# Design review: a minibinder against a Sphingobacteriaceae redoxin domain protein

The target is a redoxin domain protein from Sphingobacteriaceae, and the sequence used may be a single domain of it. The binding site spans several loops and neighbouring helices, mixing aromatic side chains, exposed backbone and charged groups.

Target sequence: MKLKIFIFMLLATAGLAASAQTKPVKLLTIQQLEKRVAHPDTVYIVNFWATWCGPCVKELPNFDQLQKAYKNKPVKVLLVSMDFKSKLADVKAFTKTHKIVSEVFLADKTSDQEFIDGIDKNWSGALPGTLVVNAKKHIHQFYEREFTYAELNKLYQIHK

Starting minibinder, 85 residues: MSARAARRKEALFELFRRLRESGMPLVSAFNILEDLLFSGAPVAVIRRAAAQVEPKGSFDVEELRERFDRFYRDFIEMHPEYADQ

Here is the predicted structure of the unmutated complex.
Amino acid sequence: MKLKIFIFMLLATAGLAASAQTKPVKLLTIQQLEKRVAHPDTVYIVNFWATWCGPCVKELPNFDQLQKAYKNKPVKVLLVSMDFKSKLADVKAFTKTHKIVSEVFLADKTSDQEFIDGIDKNWSGALPGTLVVNAKKHIHQFYEREFTYAELNKLYQIHK
Amino acid sequence: MSARAARRKEALFELFRRLRESGMPLVSAFNILEDLLFSGAPVAVIRRAAAQVEPKGSFDVEELRERFDRFYRDFIEMHPEYADQ
Repeated sequence: MKLKIFIFMLLATAGLAASAQTKPVKLLTIQQLEKRVAHPDTVYIVNFWATWCGPCVKELPNFDQLQKAYKNKPVKVLLVSMDFKSKLADVKAFTKTHKIVSEVFLADKTSDQEFIDGIDKNWSGALPGTLVVNAKKHIHQFYEREFTYAELNKLYQIHK
Repeated sequence: MSARAARRKEALFELFRRLRESGMPLVSAFNILEDLLFSGAPVAVIRRAAAQVEPKGSFDVEELRERFDRFYRDFIEMHPEYADQ
């Protein structure tokens, strides 16, 4: 009995260690995103990107750097791919190849316009885009532009 | 760039312009163009698709060209095997 428990615990811990690489890519509807960023005790920095978007790909490390710098603070970087849902495998491969540590989603859109308007009614759907939400302070700000790390850090400091 | 690739690029721009003039968001239009590039869609297919898109308004054609050229350049840089399709 004690030997079986010991072997079982060793197998369980080995399995957990094997899964500690990159975070899985999840599908995300606009309703699920709205619910996620509504939590009042966390600042959400949501980046909208696509695998074909050169400026998006170039800036992604800046968002990951922010998440790493503030891993123990109430801030979450969410990387939301606007690729077609049929590209889930490509998005997964991209996150693995680039060793992304932030949470990655693929937008689950029944209507592209409904998703885009749910973020900001003035948004053209141009990428990259960044949404900052601090529900506790009633902050919901969208930026249709690229960010350096220094600019992202300032954005977080202003809205935290 | 081959003459075939140049004709394909212009057909893709014409489709992009019509998609945008129909009210399609930028990200949605570019997602369609990426699929056509990866699938190796023939010029005739791209032109037929463009002809089926009804414009509902107008955009600054120079802005559309700048956005398309950046997208196309970025795609070829990320996927150089597609440069001479």

All structures and binding effects described here are computed predictions, and none has been measured.

In the starting design, binder helix 2 supplies most of the interface. Its L26 and V27 form backbone hydrogen bonds with target S124 and G125, its S28 hydrogen-bonds to target D112, and its N31 lies against target W52 and F84. Binder helix 4 also reaches W52.

## Helix 4 beside target W52

The first variant makes two changes in binder helix 4, E66R and D74W. E66 has no lasting target contact, while D74 hydrogen-bonds to the backbone of target G54. Predicted affinity rises, and this design becomes the current lead. W74 hydrogen-bonds to the backbone of target T51 and rests against W52, G54 and V57, while binder M78 loses its contact with W52. R66 stays clear of the target. Added buried surface could explain the gain, but neither change is tested alone.

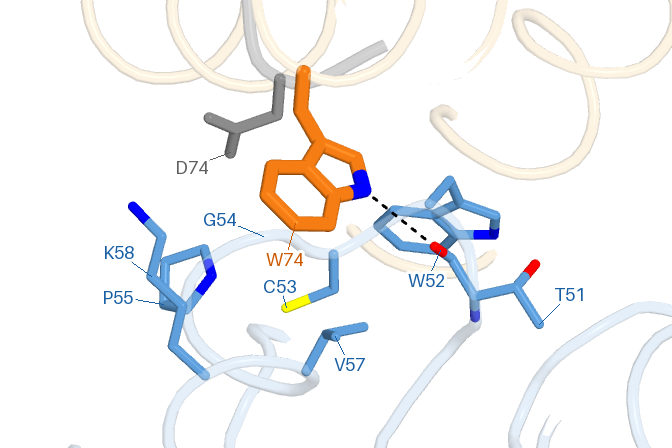
Binder D74W near target T51, W52, G54 and V57, with the old side chain gray, the new one orange and target residues blue. Throughout, dashed lines are the polar contacts of just the one model drawn; the discussion ignores those that don't recur across predictions.

## The polar face of helix 2

N31S shortens a binder asparagine that hydrogen-bonds to target W52 and the M82 backbone while touching W52, D83 and F84. Predicted affinity falls sharply. Serine keeps the W52 hydrogen bond and the F84 contact but gives up the rest, probably because it is too short to bridge the two target loops as the amide does.

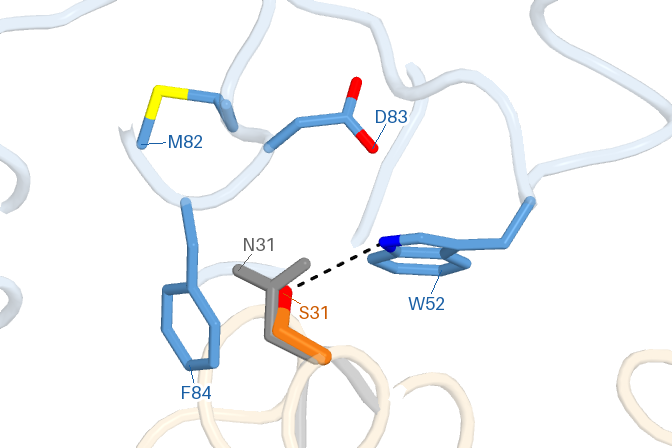
Binder N31S among target W52, M82, D83 and F84.

E34L and F38Y come together farther along the helix. In the current lead, E34 touches target W52 and forms a salt bridge with K87, close to the like-charged D83; binder F38 only grazes K87. The calculation strongly disfavors the pair. L34 still touches W52 but cannot pair with K87, Y38 remains marginal, and binder L26 loses its backbone bond to target S124. Losing the acid is a plausible cause, though the tyrosine may contribute.

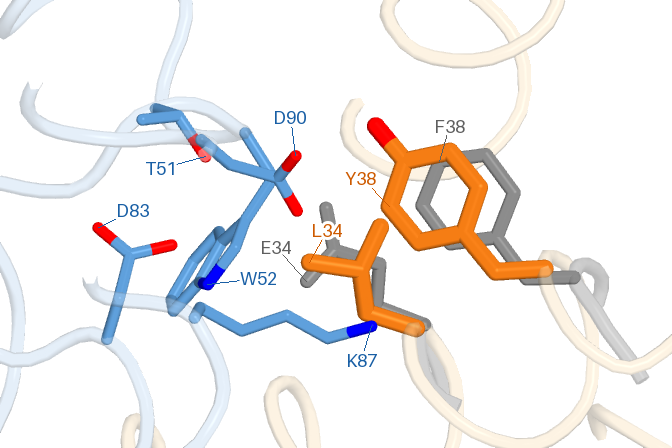
Binder E34L and F38Y with target W52, D83 and K87.

S28K replaces the small binder residue that sits against target D112 and hydrogen-bonds to it. This variant comes out far behind in the prediction, and it cannot be placed reliably on the target. Lysine might seem a natural partner for aspartate, but the position may have room only for a short side chain.

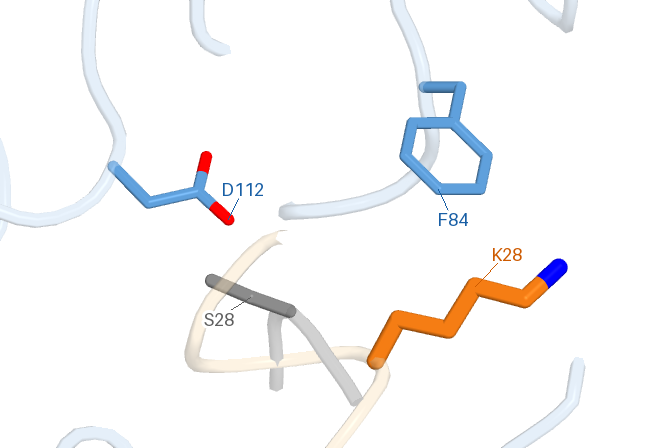
Binder S28K with target F84 and D112.

Another variant combines P25M, at a binder loop residue touching target I116, with N31D, at the asparagine linking target W52 and M82. It is expected to reduce affinity greatly, and no dependable bound arrangement emerges. An aspartate side chain cannot donate a hydrogen bond to a backbone carbonyl, and here it would bring negative charge near target D83. That makes N31D a reasonable suspect, although P25M is not cleared.

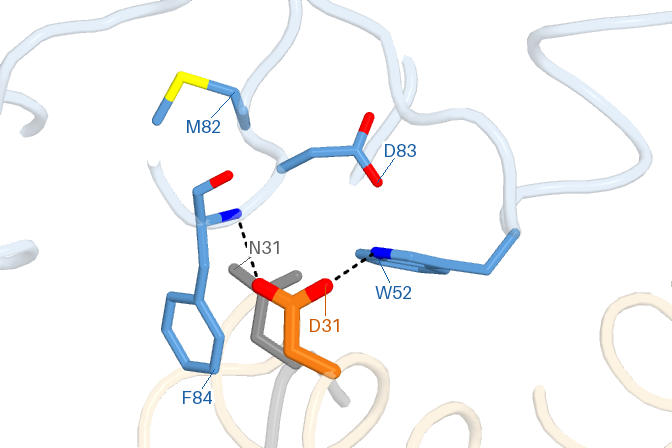
Binder N31D with target W52, M82, D83 and F84.

E34D removes one methylene from the binder acid that touches target W52 and pairs with K87. The calculation favors it, and it joins E66R and D74W in the current lead. D34 has the same partners and remains near target D83, so the contacts do not explain the gain. A shorter side chain may hold the salt bridge with less loss of flexibility.

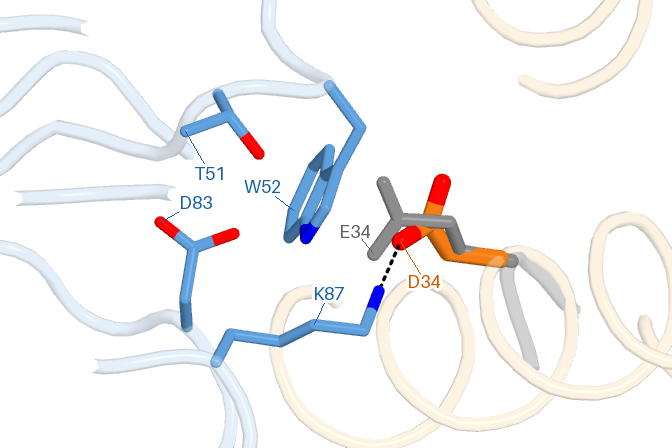
Binder E34D beside target W52, D83 and K87.

## Helix 4 and the supporting helices

Q52R alters a binder helix 3 residue with no steady target contact, while W74S removes the ring lying against target W52, G54 and V57 and bonding to T51. Predicted affinity is about unchanged, so the current lead stays. S74 only brushes target W52, G54 and P55, but binder M78 now contacts W52 and G54, which may compensate. Binder R52 remains off the interface, and S28 sits less snugly against target D112.

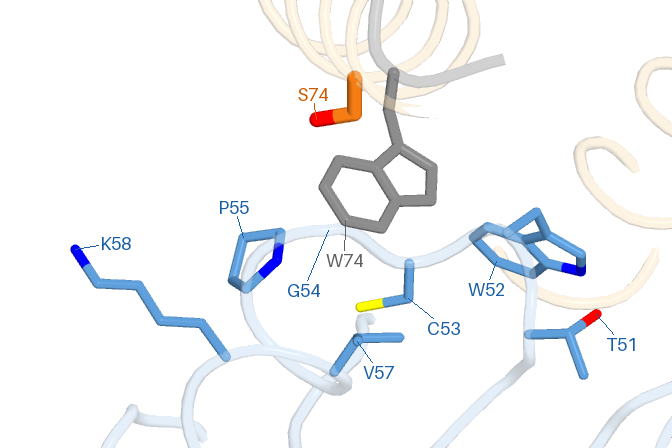
Binder W74S near target T51, W52, G54, P55 and V57.

A44S changes another binder helix 3 position away from the target. The variant comes out level in the prediction and is not kept. Serine makes no lasting contact either, consistent with a position that matters little to the interface.

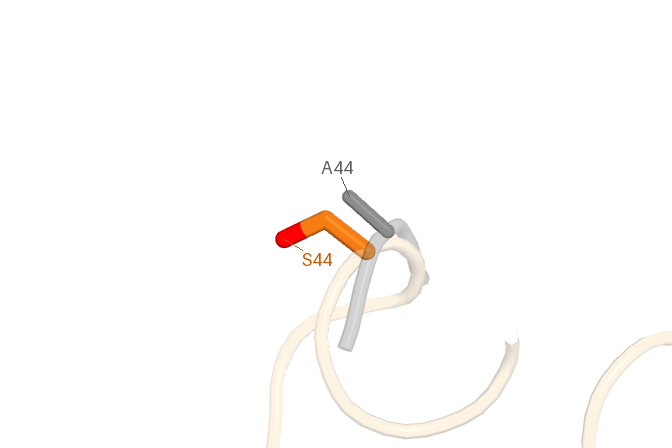
Binder A44S, with no target residue near enough to be drawn.

In binder helix 4, R67L replaces an arginine that just reaches target A126. Predicted affinity falls. Leucine has no persistent target contact, but so light a touch hardly explains the loss. The arginine may contribute through longer-range electrostatics or by supporting the binder's fold.

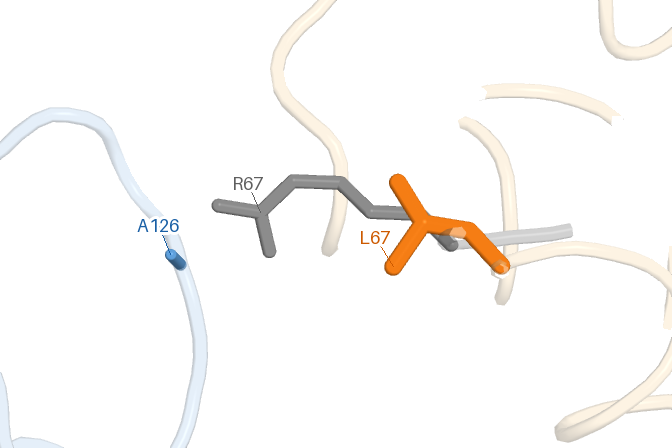
Binder R67L near target A126.

D34Q and F71L change two binder residues that touch target W52, with D34 also pairing with target K87. The variant is strongly disfavored by the calculation. Both new side chains still meet W52, but the salt bridge is gone. As with E34L, a neutral residue at 34 accompanies a large predicted loss, suggesting that the charge matters. Removing the aromatic ring at 71 could also be responsible.

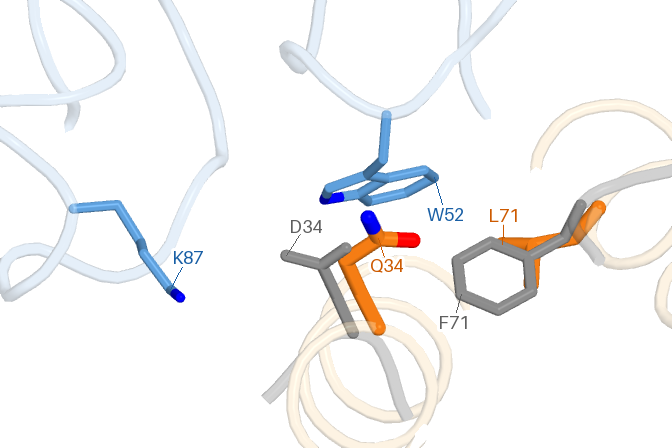
Binder D34Q and F71L with target W52 and K87.

K9R, at a binder helix 1 position off the interface, is paired with W74D, which removes the tryptophan contacting target T51, W52, G54 and V57. The prediction shows no clear difference, and neither change is carried forward. D74 touches G54, binder M78 returns to W52, and R9 stays out of contact. Since both serine and aspartate are tolerated at 74, the first variant's gain cannot safely be assigned to tryptophan.

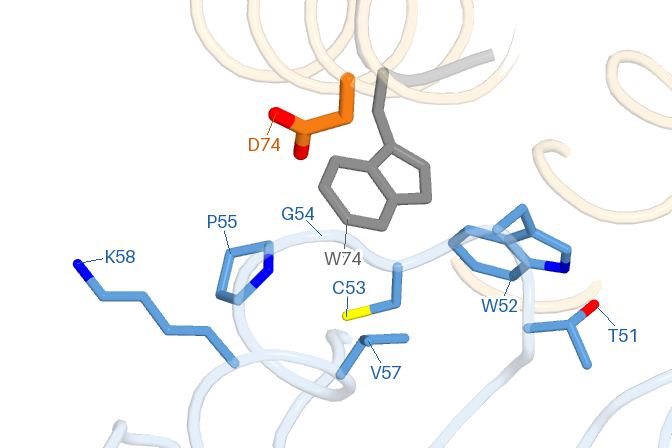
Binder W74D near target T51, W52, G54 and V57.

R70V exchanges a binder helix 4 arginine that leans on target P55. Predicted affinity holds steady, and the current lead is retained. Valine meets P55 too, so this contact probably needs only some aliphatic surface.

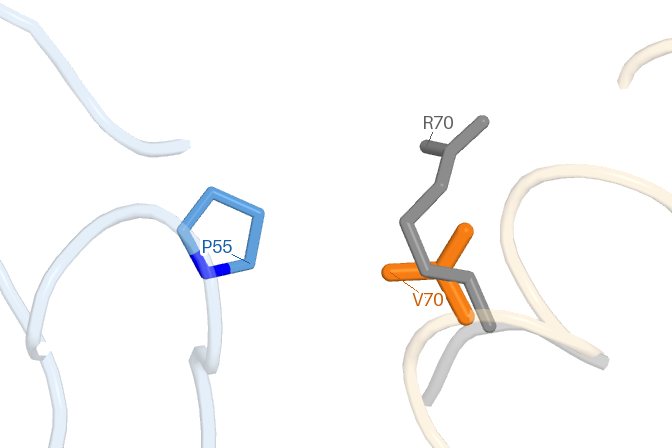
Binder R70V beside target P55.

## The ends of helix 2 and the preceding loop

L26F and F30M change binder residues that, in the current lead, touch target A126 and W52 respectively. The pair comes out about even in the prediction and is not adopted. F26 contacts target W52, G125 and A126 and shows the backbone bond to S124, which L26 no longer makes in the current lead. M30 maintains contact with W52. Both changes may be neutral, or a gain at one may offset a loss at the other.

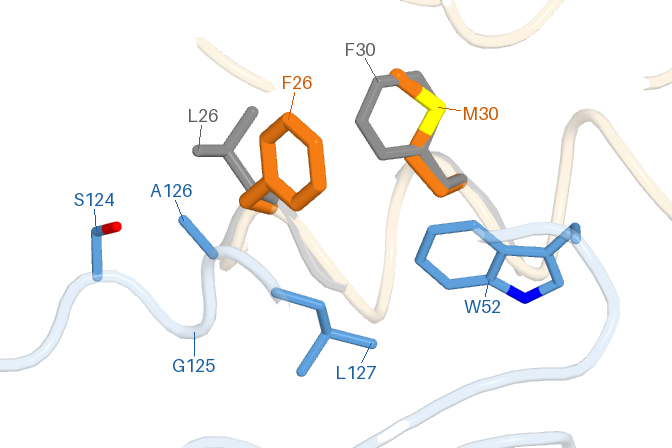
Binder L26F and F30M with target W52, S124, G125 and A126.

P25I and L26W sit where the binder loop enters helix 2, with P25 against target I116 and L26 against A126. Together they are expected to enhance affinity, and both enter the current lead. I25 reaches target D112, Q113, I116 and S124. W26 lies along target S124, G125 and A126 and makes the backbone bond to S124, while binder I32 loses contact with target F84. Broader coverage of this helix and loop probably helps, though the credit cannot be divided between the changes.

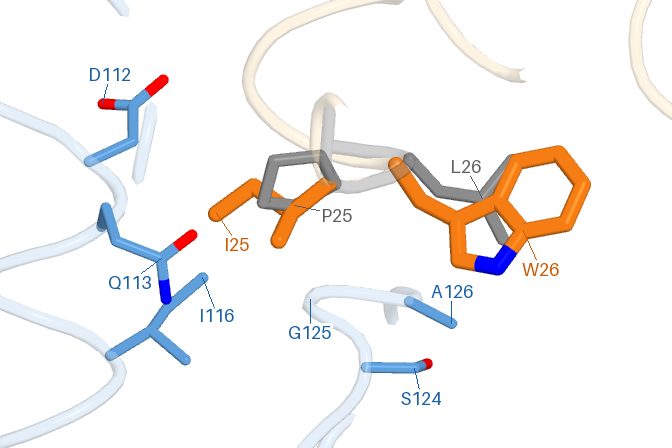
Binder P25I and L26W with target D112, Q113, I116 and S124 to A126, the old binder laid onto the new pose.

L15F changes a binder helix 1 residue with no steady target contact, and D35N neutralizes a helix 2 acid resting against target F84. The calculation shows no real preference, so the current lead stands. N35 keeps the F84 contact, and F15 does not engage the target. Binder I25 loses its contact with target S124 and W26 its backbone bond there, which suggests that neither interaction is essential.

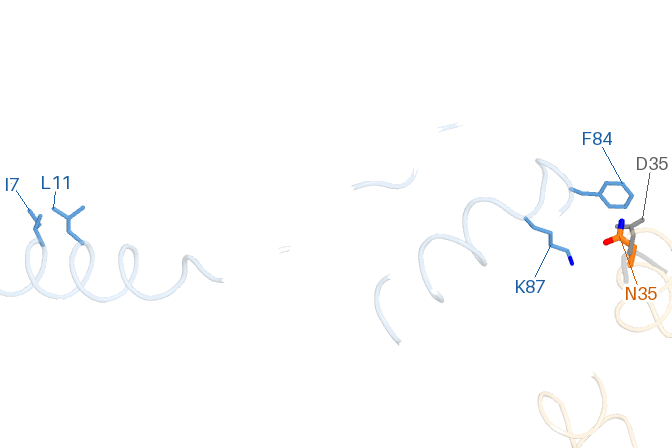
Binder D35N with target I7, L11, F84 and K87.

D35N appears again, now with L19S, pairing the residue against target F84 with another binder helix 1 position outside the interface. Predicted affinity stays much the same, and the variant is set aside. N35 again touches F84, while S19 makes no lasting contact. These two variants suggest that position 35 does not need a charge.

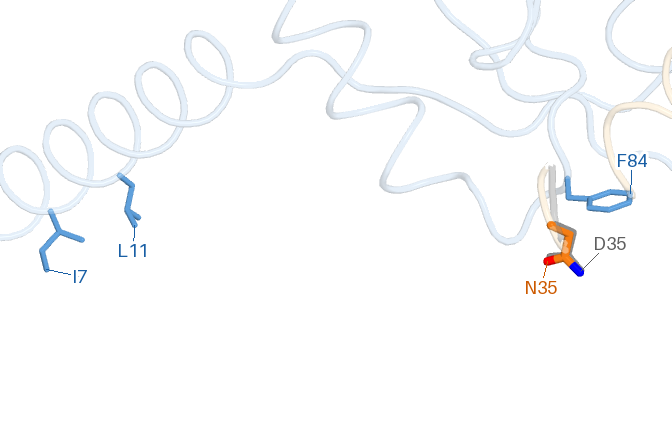
Binder D35N with target I7, L11 and F84.

I25R replaces the binder loop isoleucine touching target D112, Q113, I116 and S124. It roughly ties with the current lead in the prediction and is not kept. Arginine retains I116 and S124, adding a salt bridge to target D117 and a hydrogen bond to the W123 backbone. These polar gains may be balanced by the lost contacts and the cost of desolvating and ordering a long side chain.

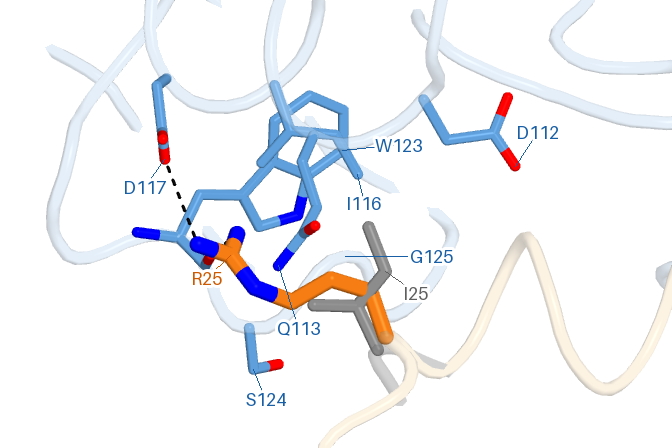
Binder I25R with target I116, D117, W123 and S124.

## The interface as a whole

The best design overall is the one formed by adding P25I and L26W to E34D, E66R and D74W. It comes out far ahead of the starting design in the prediction, and its interface is modelled with confidence.

Final sequence: MSARAARRKEALFELFRRLRESGMIWVSAFNILDDLLFSGAPVAVIRRAAAQVEPKGSFDVEELRRRFDRFYRWFIEMHPEYADQ

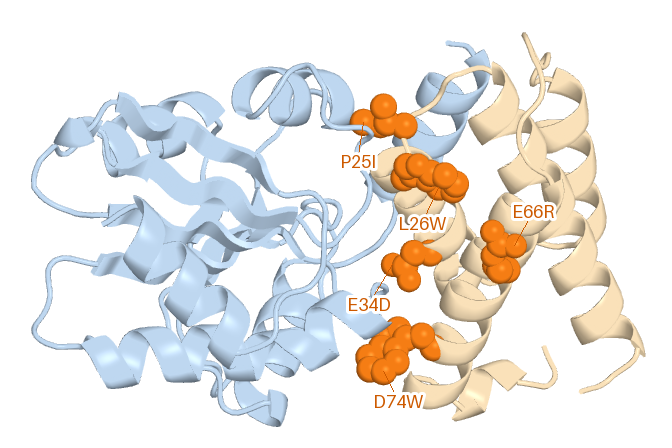
The whole final complex, with the target pale blue, the binder pale orange and side chains that differ from the start as orange spheres.

The predictions favor a binder that surrounds target W52 and places short polar side chains precisely along helix 2. They favor asparagine at binder 31 to link target W52 and M82, serine at 28 against target D112, and an acid at 34 for target K87, with aspartate ahead of glutamate. Binder V27, F30 and F71 provide nonpolar cover for W52, though none is changed alone, and V27 also bonds to the backbone of target G125. Isoleucine at 25 and tryptophan at 26 are favored as a pair against target I116 and the S124 to A126 loop.

There is more latitude at the edges, where the predictions tolerate arginine at binder 25, asparagine at 35, valine at 70, and serine or aspartate at 74. They argue against lysine at 28, serine at 31 and leucine at 67. Aspartate at 31, a neutral residue at 34 and leucine at 71 are also best avoided, although that evidence comes only from paired changes.